# Fitting a minibinder to a Streptomyces STAS domain protein

The surface this binder covers, on a STAS domain-containing protein from Streptomyces, is made mostly of two helices and their neighbouring loops. One helix presents several polar and acidic side chains. The other offers small glycines and alanines among leucines and a tyrosine. A minibinder of 64 residues lays two helices of its own across this patch.

Target sequence: MRRQPPQGPQLAEPSDSRLVIDVKRTPDGSTALLLTGEFDVHTVNSLSDTIVTLIESDTRCLRLDLSGVTWCDNGSLYTLLGLKEAVGAADGYLALSWTGWPVAQAIARNRLWQLLRR

Starting binder: NKEEIIKEIEEIIKNPEEVIEYYKKRIEERKKGEGDSKMYLLIAKFMKKVFLEKLIEKLEELLK

Co-folded model of the target and the binder:
């Protein structure tokens, strides 16, 4: 049986339990988002809501750990690049701390090297 | 492989409509309730930019 993570209020929209997002404060003051499961154009909505909530709560440095992602589509990565740019435009910082194999393959296949820039 | 490229193009065209509707819904909720819609507007703006850039890239690839 798939693990059913706790879901916060920001996941009340047509969220999908196929993706779990764990939020952790790191000692350097940044916030880590650990993603586990399937990352696609539907589940990316949960990430978007989580990021918006964090930015609006004055969190400015976000690091995504995608090593738990078991599958991703191209659309989720296009949206993720848009999220990274939007966070930057809001004077925040969003970077990938770890991609894992499925995400790394998709980044290379789609030439989304911008996602890997710090 | 042109068949693979066509599938990618179809996905690019279909996917942003669904994602955009999600952000439109969040923006409308913020306008009716409490909260700022600024972050959702920025996400929608840059997401559309990326999808468009990738669509152009794949169309150019198909036409080679």
């Amino acid at each position: 049986m798939r693990r059913q993570p706790p879901q916060g209020p920001q996941l009340a929209e047509p969220s999908d339990s196929r993706l779990v997002i764990d939020v952790k404060r790191t000692p350097d003051g940044s916030t880590a988002l650990l993603l586990t499961g399937e990352f696609d154009v539907h589940t990316v909505n949960s990430l978007s809501d989580t990021i918006v909530t964090l930015i609006e709560s004055d969190t400015r440095c976000l690091r995504l750990d995608l090593s738990g992602v078991t599958w991703c589509d191209n659309g989720s990565l296009y949206t993720l690049l848009g999220l990274k740019e939007a966070v930057g435009a809001a004077d925040g910082y969003l970077a990938l701390s770890w991609t894992g194999w499925p995400v790394a393959q998709a980044i290379a296949r789609n030439r989304l090297w911008q996602l890997l820039r710090r | 492989n042109k068949e693979e490229i066509i599938k990618e193009i179809e996905e690019i065209i279909k996917n942003p409509e669904e994602v955009i509707e999600y952000y439109k819904k969040r923006i409308e909720e913020r306008k009716k309730g409490e909260g700022d819609s600024k972050m959702y507007l920025l996400i929608a703006k840059f997401m559309k930019k990326v999808f468009l850039e990738k669509l152009i890239e794949k169309l150019e690839e198909l036409l080679k």

The binder's first helix runs past target V41 and H42 and on toward target D49 and E56. Its second helix mainly follows the target from G75 to A90.

Each candidate makes one or two swaps in the baseline, the best design so far, and replaces it only by ranking higher. All structures and outcomes here come from computation, and none was measured in an experiment. Residues belong to the binder unless they are marked as the target's.

Candidate 1. R26K replaces a first-helix arginine that forms a salt bridge with target D49. The candidate ranks about level with the baseline, so the arginine stays. Lysine keeps the positive charge but only grazes target D49, which suggests that this particular salt bridge contributes little.

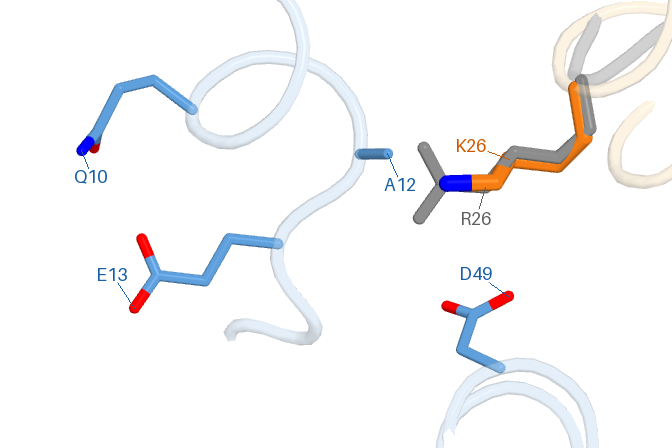
The R26K swap, with the old side chain in gray, the new one in orange, and target Q10, A12, E13 and D49 in blue. Each close-up shows one of several predicted models, with close polar atoms joined by dashes; the text goes by what most predictions agree on, which may be fewer bonds.

Candidate 2. R30Y changes the arginine paired with target E56, while L42A trims a second-helix leucine resting on target A86 and A89. Together they rank far lower. The tyrosine finds no lasting partner, the alanine hardly reaches target A86, and among other shifts K49 loses its salt bridge to target E85. Lost charge pairing and lost nonpolar cover are both plausible causes, and the two swaps cannot be separated.

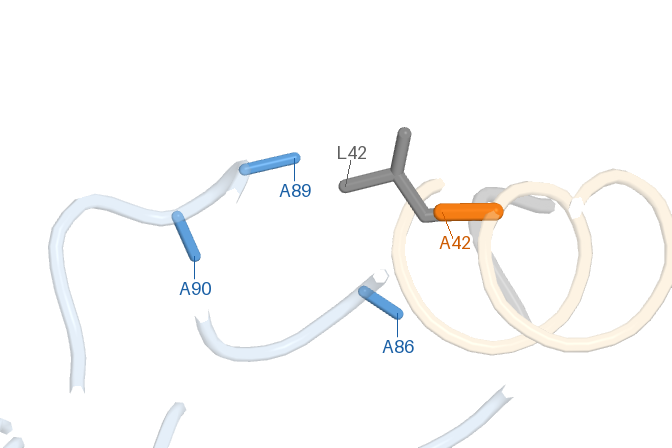
L42A beside target A86, A89 and A90.

Candidate 3. N15D puts a negative charge on a first-helix position that lies against target V41. It ranks higher and becomes the baseline. Aspartate is nearly the same shape as asparagine and keeps that contact, but it also sits near target D73, where like charges would normally repel. The contacts do not explain the gain.

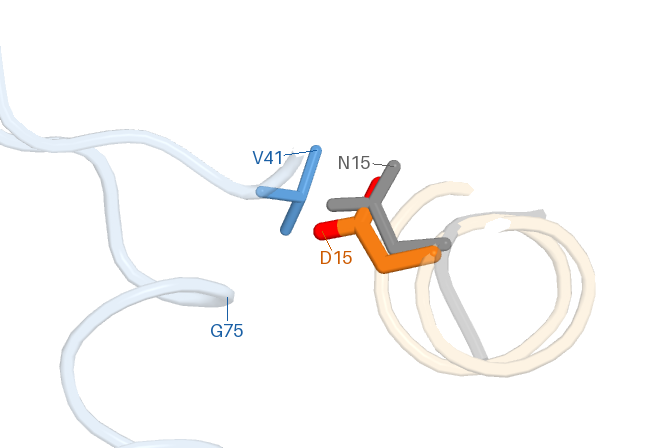
N15D with target V41 and G75.

Candidate 4. V50A shortens a second-helix valine that touches target Y78 and L81. This one ranks lower. Alanine still meets both residues, but with two fewer carbons it probably fills the space less well and buries less of their nonpolar surface.

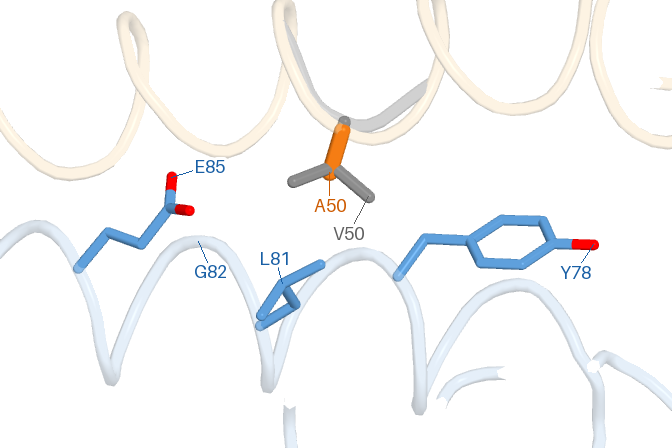
V50A among target Y78, L81, G82 and E85.

Candidate 5. R26Y replaces the arginine that pairs with target D49, and F51Q replaces a second-helix ring lying on target G75 and Y78. The result ranks far lower. Neither new side chain holds a contact, and E18 loses its hydrogen bond to target H42. Since giving up the R26 salt bridge cost little in candidate 1, the missing phenylalanine is the likelier cause, though tyrosine at 26 may carry its own penalty.

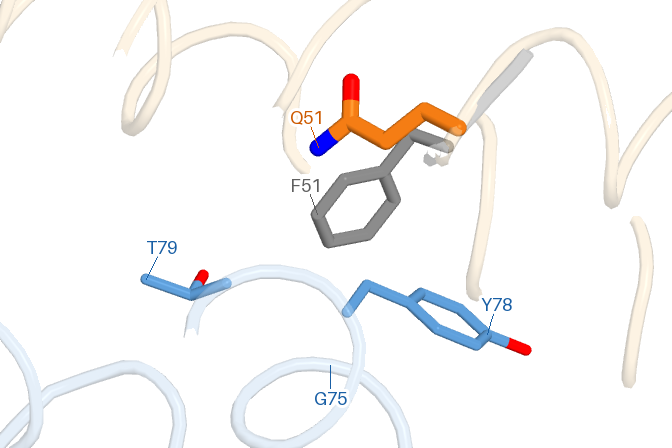
F51Q next to target G75, Y78 and T79.

Candidate 6. E18A removes a glutamate that leans on target H42 and hydrogen bonds to it. Y40N exchanges a tyrosine that bonds to target D49 and covers target V52. The pair ranks far below the baseline. Both hydrogen bonds disappear, leaving only faint contact with target H42 and V52. The shorter side chains seem unable to span the gap, and either loss could dominate.

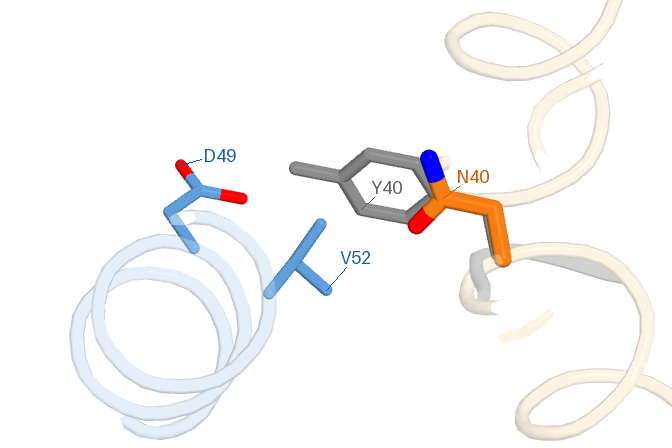
Y40N facing target D49 and V52.

Candidate 7. E11T alters a first-helix glutamate that has no consistent target contact in the current baseline. The ranking is essentially unchanged, and the swap is not kept. Threonine makes no regular contact either, so this position appears to sit outside the working interface.

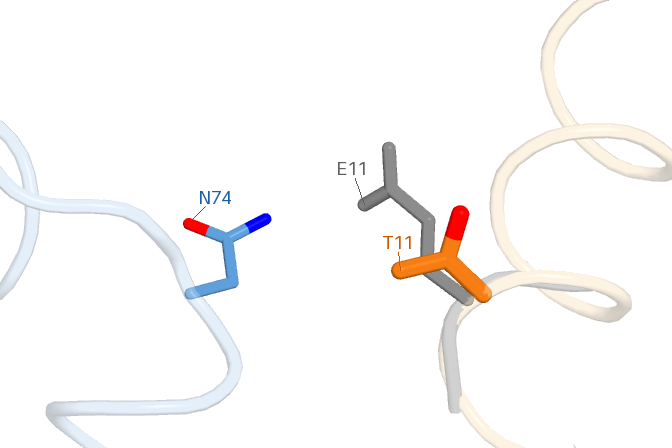
E11T near target N74.

Candidate 8. V19A and L42V each shrink a nonpolar side chain, the first touching target V41 and the second target A86 and A89. The candidate ranks lower. A19 lets go of target V41 and just brushes target N45, while V42 retains only target A86. Thinner packing on one or both helices is the likely cost.

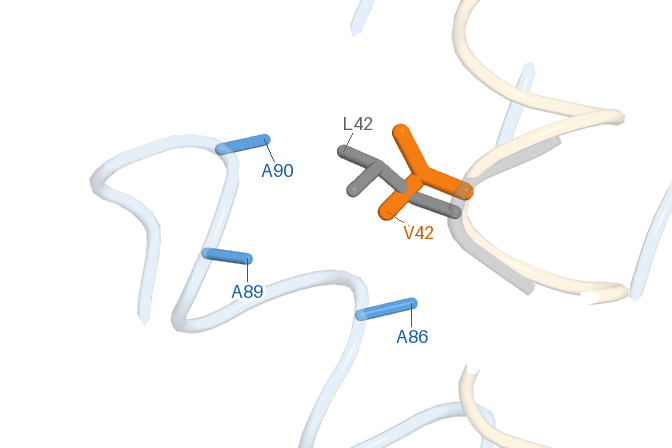
L42V alongside target A86, A89 and A90.

Candidate 9. Y23A removes a tyrosine that touches and hydrogen bonds to target S48, and F51D puts an acid in place of the ring on target G75 and Y78. This combination ranks far lower. The binder can no longer be placed reliably on the target, so there are no new contacts to read. Burying a charge on a nonpolar patch is usually costly, but losing either aromatic ring could contribute.

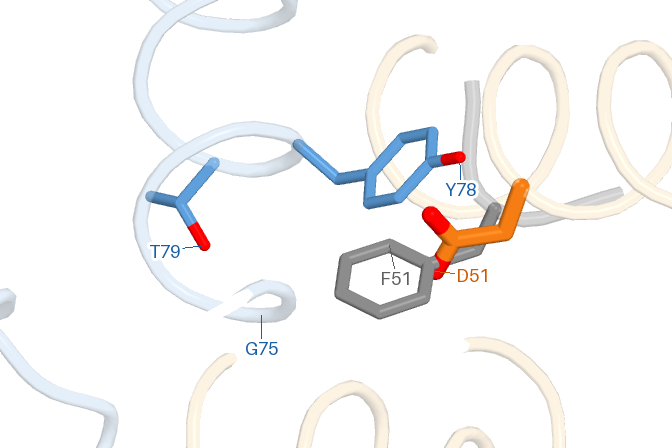
F51D with target G75, Y78 and T79.

Candidate 10. V19D and M47R bring charges to the valine on target V41 and the second-helix methionine on target T79. The design lands far lower in the ranking. Arginine stays on target T79 and adds a hydrogen bond to it, but aspartate finds no partner. The binder shifts, and D15, E18 and Y22 all lose contacts. That pattern suggests a charge at 19 unsettles the first helix, although the bulky arginine could also drive the movement.

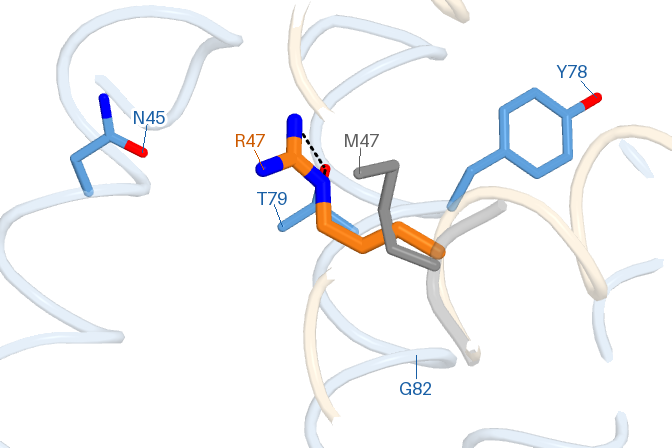
M47R amid target N45, Y78, T79 and G82.

Candidate 11. F46T replaces a second-helix phenylalanine spread across target G82, E85, A86 and A89. On its own, this swap ranks far lower. Threonine touches target L81, G82 and E85 but misses both alanines. Glycine and alanine leave a shallow hollow on a helix, and a broad ring probably covers it in a way that a small polar side chain cannot.

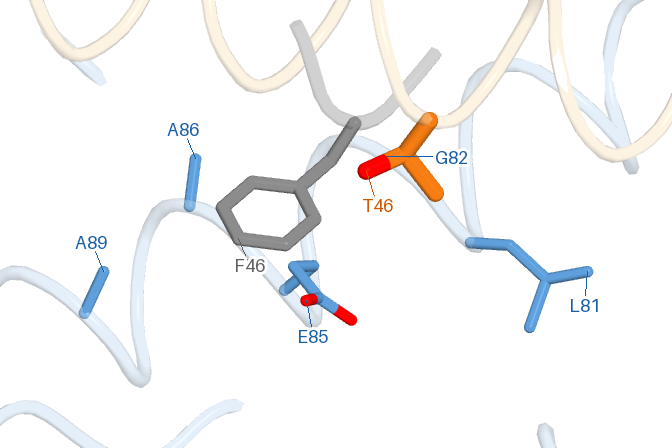
F46T over target L81, G82, E85, A86 and A89.

Candidate 12. K54E reverses the charge of a second-helix lysine that lies along target Y78 and L112 and hydrogen bonds to the backbone of target N110. It ranks far lower. Glutamate keeps only the contact with target Y78. It cannot donate a hydrogen bond to a backbone carbonyl, and that loss, together with the reversed charge, likely accounts for the drop.

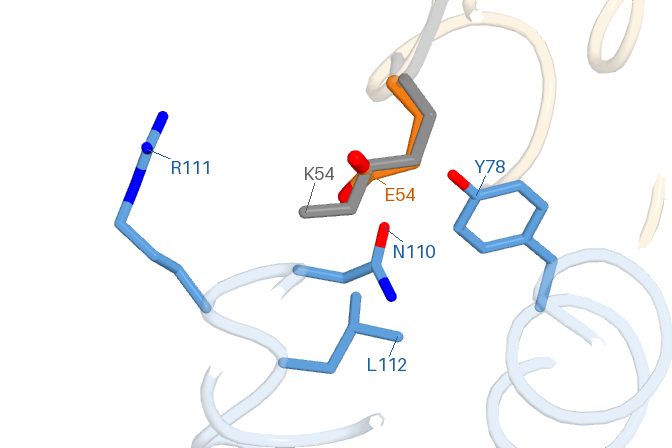
K54E beside target Y78, N110, R111 and L112.

Candidate 13. K54R keeps the positive charge at the same site, where lysine meets target Y78, L112 and the N110 backbone. The candidate ranks lower than the baseline. Arginine preserves the packing on both side chains, yet the backbone hydrogen bond is again missing. Charge alone seems insufficient, and lysine's compact tip may fit this loop better.

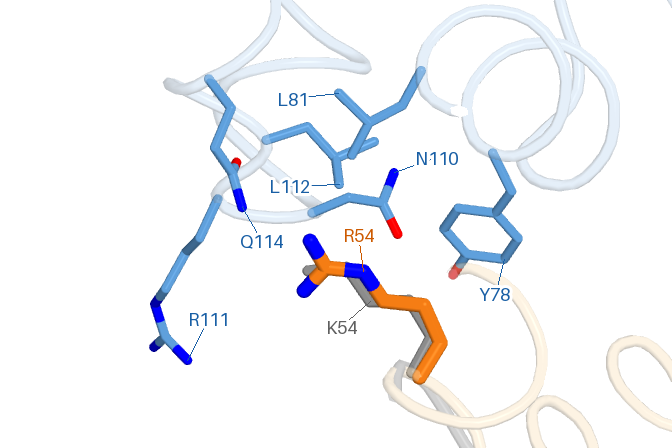
K54R with target Y78, L81, N110, R111 and L112.

Candidate 14. Y40V replaces the tyrosine linking target D49 and V52, and M47L changes the methionine on target T79. The two rank far lower. Valine still touches target V52 and leucine still touches target T79, but the hydrogen bond to target D49 is gone. Candidate 6 also lost this bond and fell sharply, which points toward Y40, though neither candidate changes it alone.

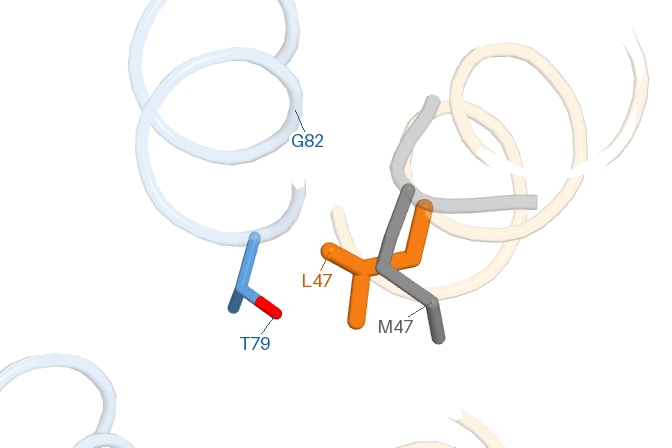
M47L against target T79 and G82.

Candidate 15. V19I adds one carbon to the first-helix valine that sits on target V41. The swap ranks higher and joins N15D in the baseline. Isoleucine holds on to target V41 and also reaches target V44. The extra carbon probably fills spare room on this nonpolar patch while preserving valine's branched shape.

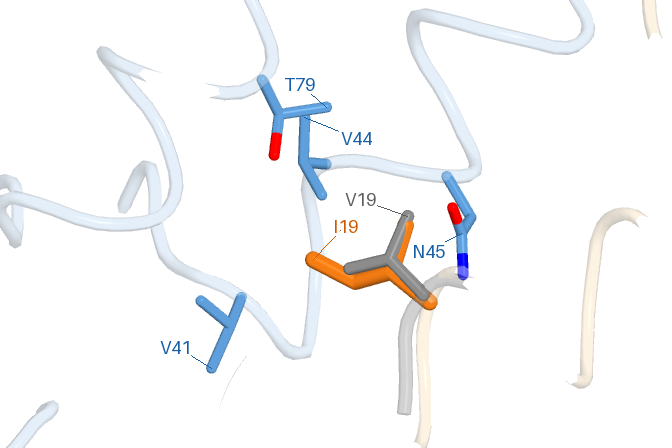
V19I near target V41, V44, N45 and T79.

Candidate 16. E11A changes the glutamate with no regular partner, and Y22E replaces a tyrosine that lies on target N45 and D49 and hydrogen bonds to the latter. The ranking holds about steady, and neither swap is carried forward. E22 touches only target N45, while neighbouring Y23 gains packing and a hydrogen bond with that same residue. This may compensate, or the Y22 contacts may simply be worth little.

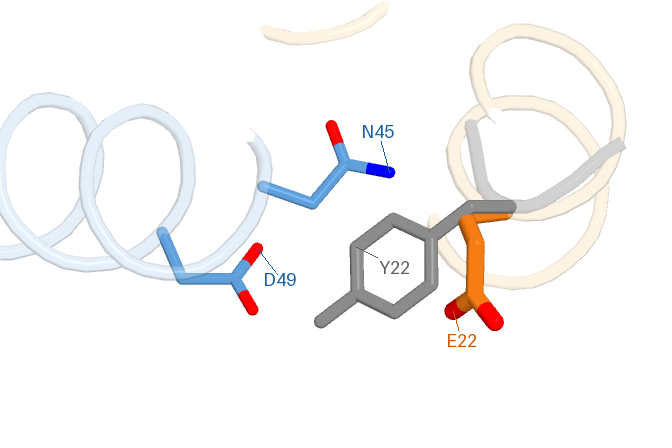
Y22E opposite target N45 and D49.

Candidate 17. I20Q makes a first-helix position with no persistent target contact polar, and M47V shortens the methionine on target T79. The candidate ranks higher, so both swaps enter the baseline. Q20 also stays off the target, whereas V47 touches target G82 as well as T79, and L42 gains contact with target A90. A compact valine may let the helices settle together more snugly, but an indirect effect of glutamine cannot be excluded.

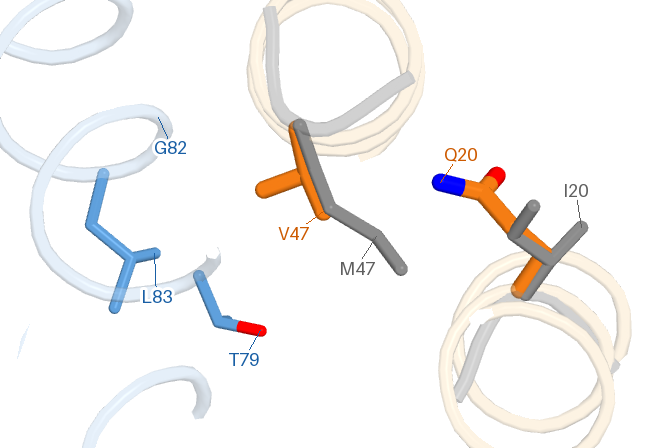
M47V and I20Q, with target T79, G82 and L83.

Candidate 18. I12V trims a first-helix isoleucine on target Y78, and I43Y enlarges a second-helix isoleucine on target L83 and A86. The result is roughly a tie, leaving the baseline in place. Valine scarcely reaches target Y78. Tyrosine keeps the old contacts, adds target S48 and V52, and bonds to the target S48 backbone, while Y23 loses its own bond to that serine. Gains and losses may cancel.

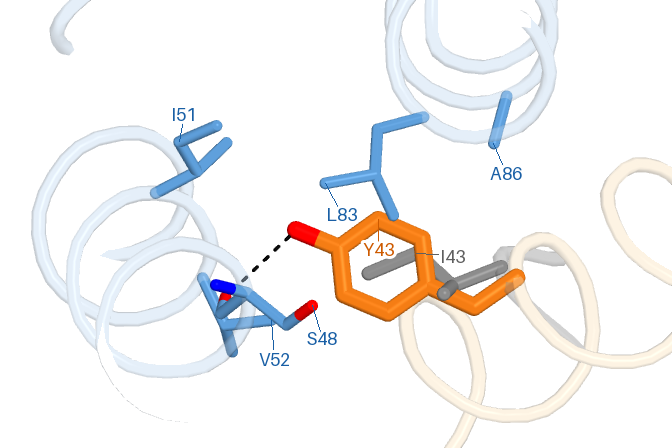
I43Y among target S48, I51, V52, L83 and A86.

Candidate 19. F51Y adds a hydroxyl to the ring resting on target G75 and Y78. It ranks about the same and is not adopted. Tyrosine keeps the packing and adds hydrogen bonds to target T79 and the target G75 backbone. The ring seems to be what matters, with the new bonds perhaps only repaying the cost of taking the hydroxyl out of water.

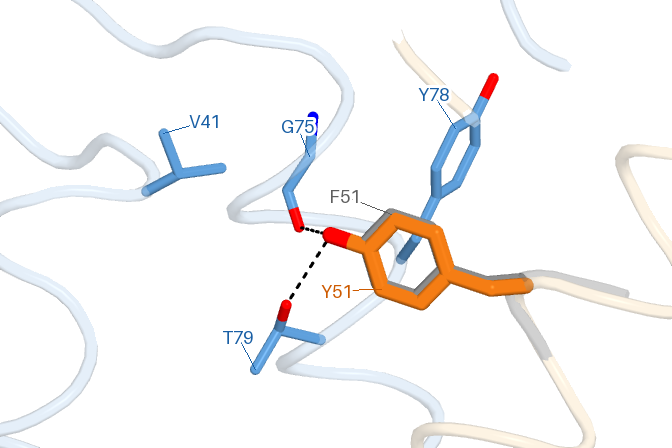
F51Y beside target V41, G75, Y78 and T79.

The best design overall is candidate 17, which carries N15D, V19I, I20Q and M47V. It ranks far higher than the starting binder, and its interface is predicted with confidence.

Final binder: NKEEIIKEIEEIIKDPEEIQEYYKKRIEERKKGEGDSKMYLLIAKFVKKVFLEKLIEKLEELLK

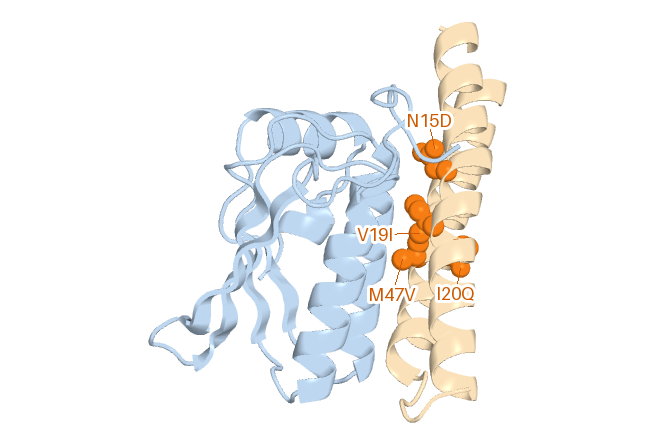
The whole final complex, with the target in pale blue, the binder in pale orange, and the side chains that differ from the start as orange spheres.

For this target, the predictions favor a second helix that closely covers the target from G75 to A90. Single swaps give the clearest support to a broad ring at 46, valine over alanine at 50, and a lysine at 54 that reaches the target N110 backbone. Position 51 accepts phenylalanine or tyrosine. Paired swaps suggest, less firmly, a tyrosine at 40 to reach target D49, leucine at 42 and a compact valine at 47.

On the first helix, the predictions favor isoleucine at 19 against target V41 and V44, and aspartate at 15 for reasons the contacts leave unclear. Glutamine at 20 accompanies a gain without being shown to cause it. Positions 11 and 22 appear tolerant, and 26 accepts lysine as well as arginine.

The changes to avoid are shrinking 46 or 50 and replacing K54, even with arginine. Small or charged residues at 19 and nonaromatic polar ones at 51 also look unfavorable, though they appear only in pairs. Extra hydrogen bonds do not by themselves lift a design here, and well-fitted nonpolar side chains look like the more dependable route to stronger predicted binding.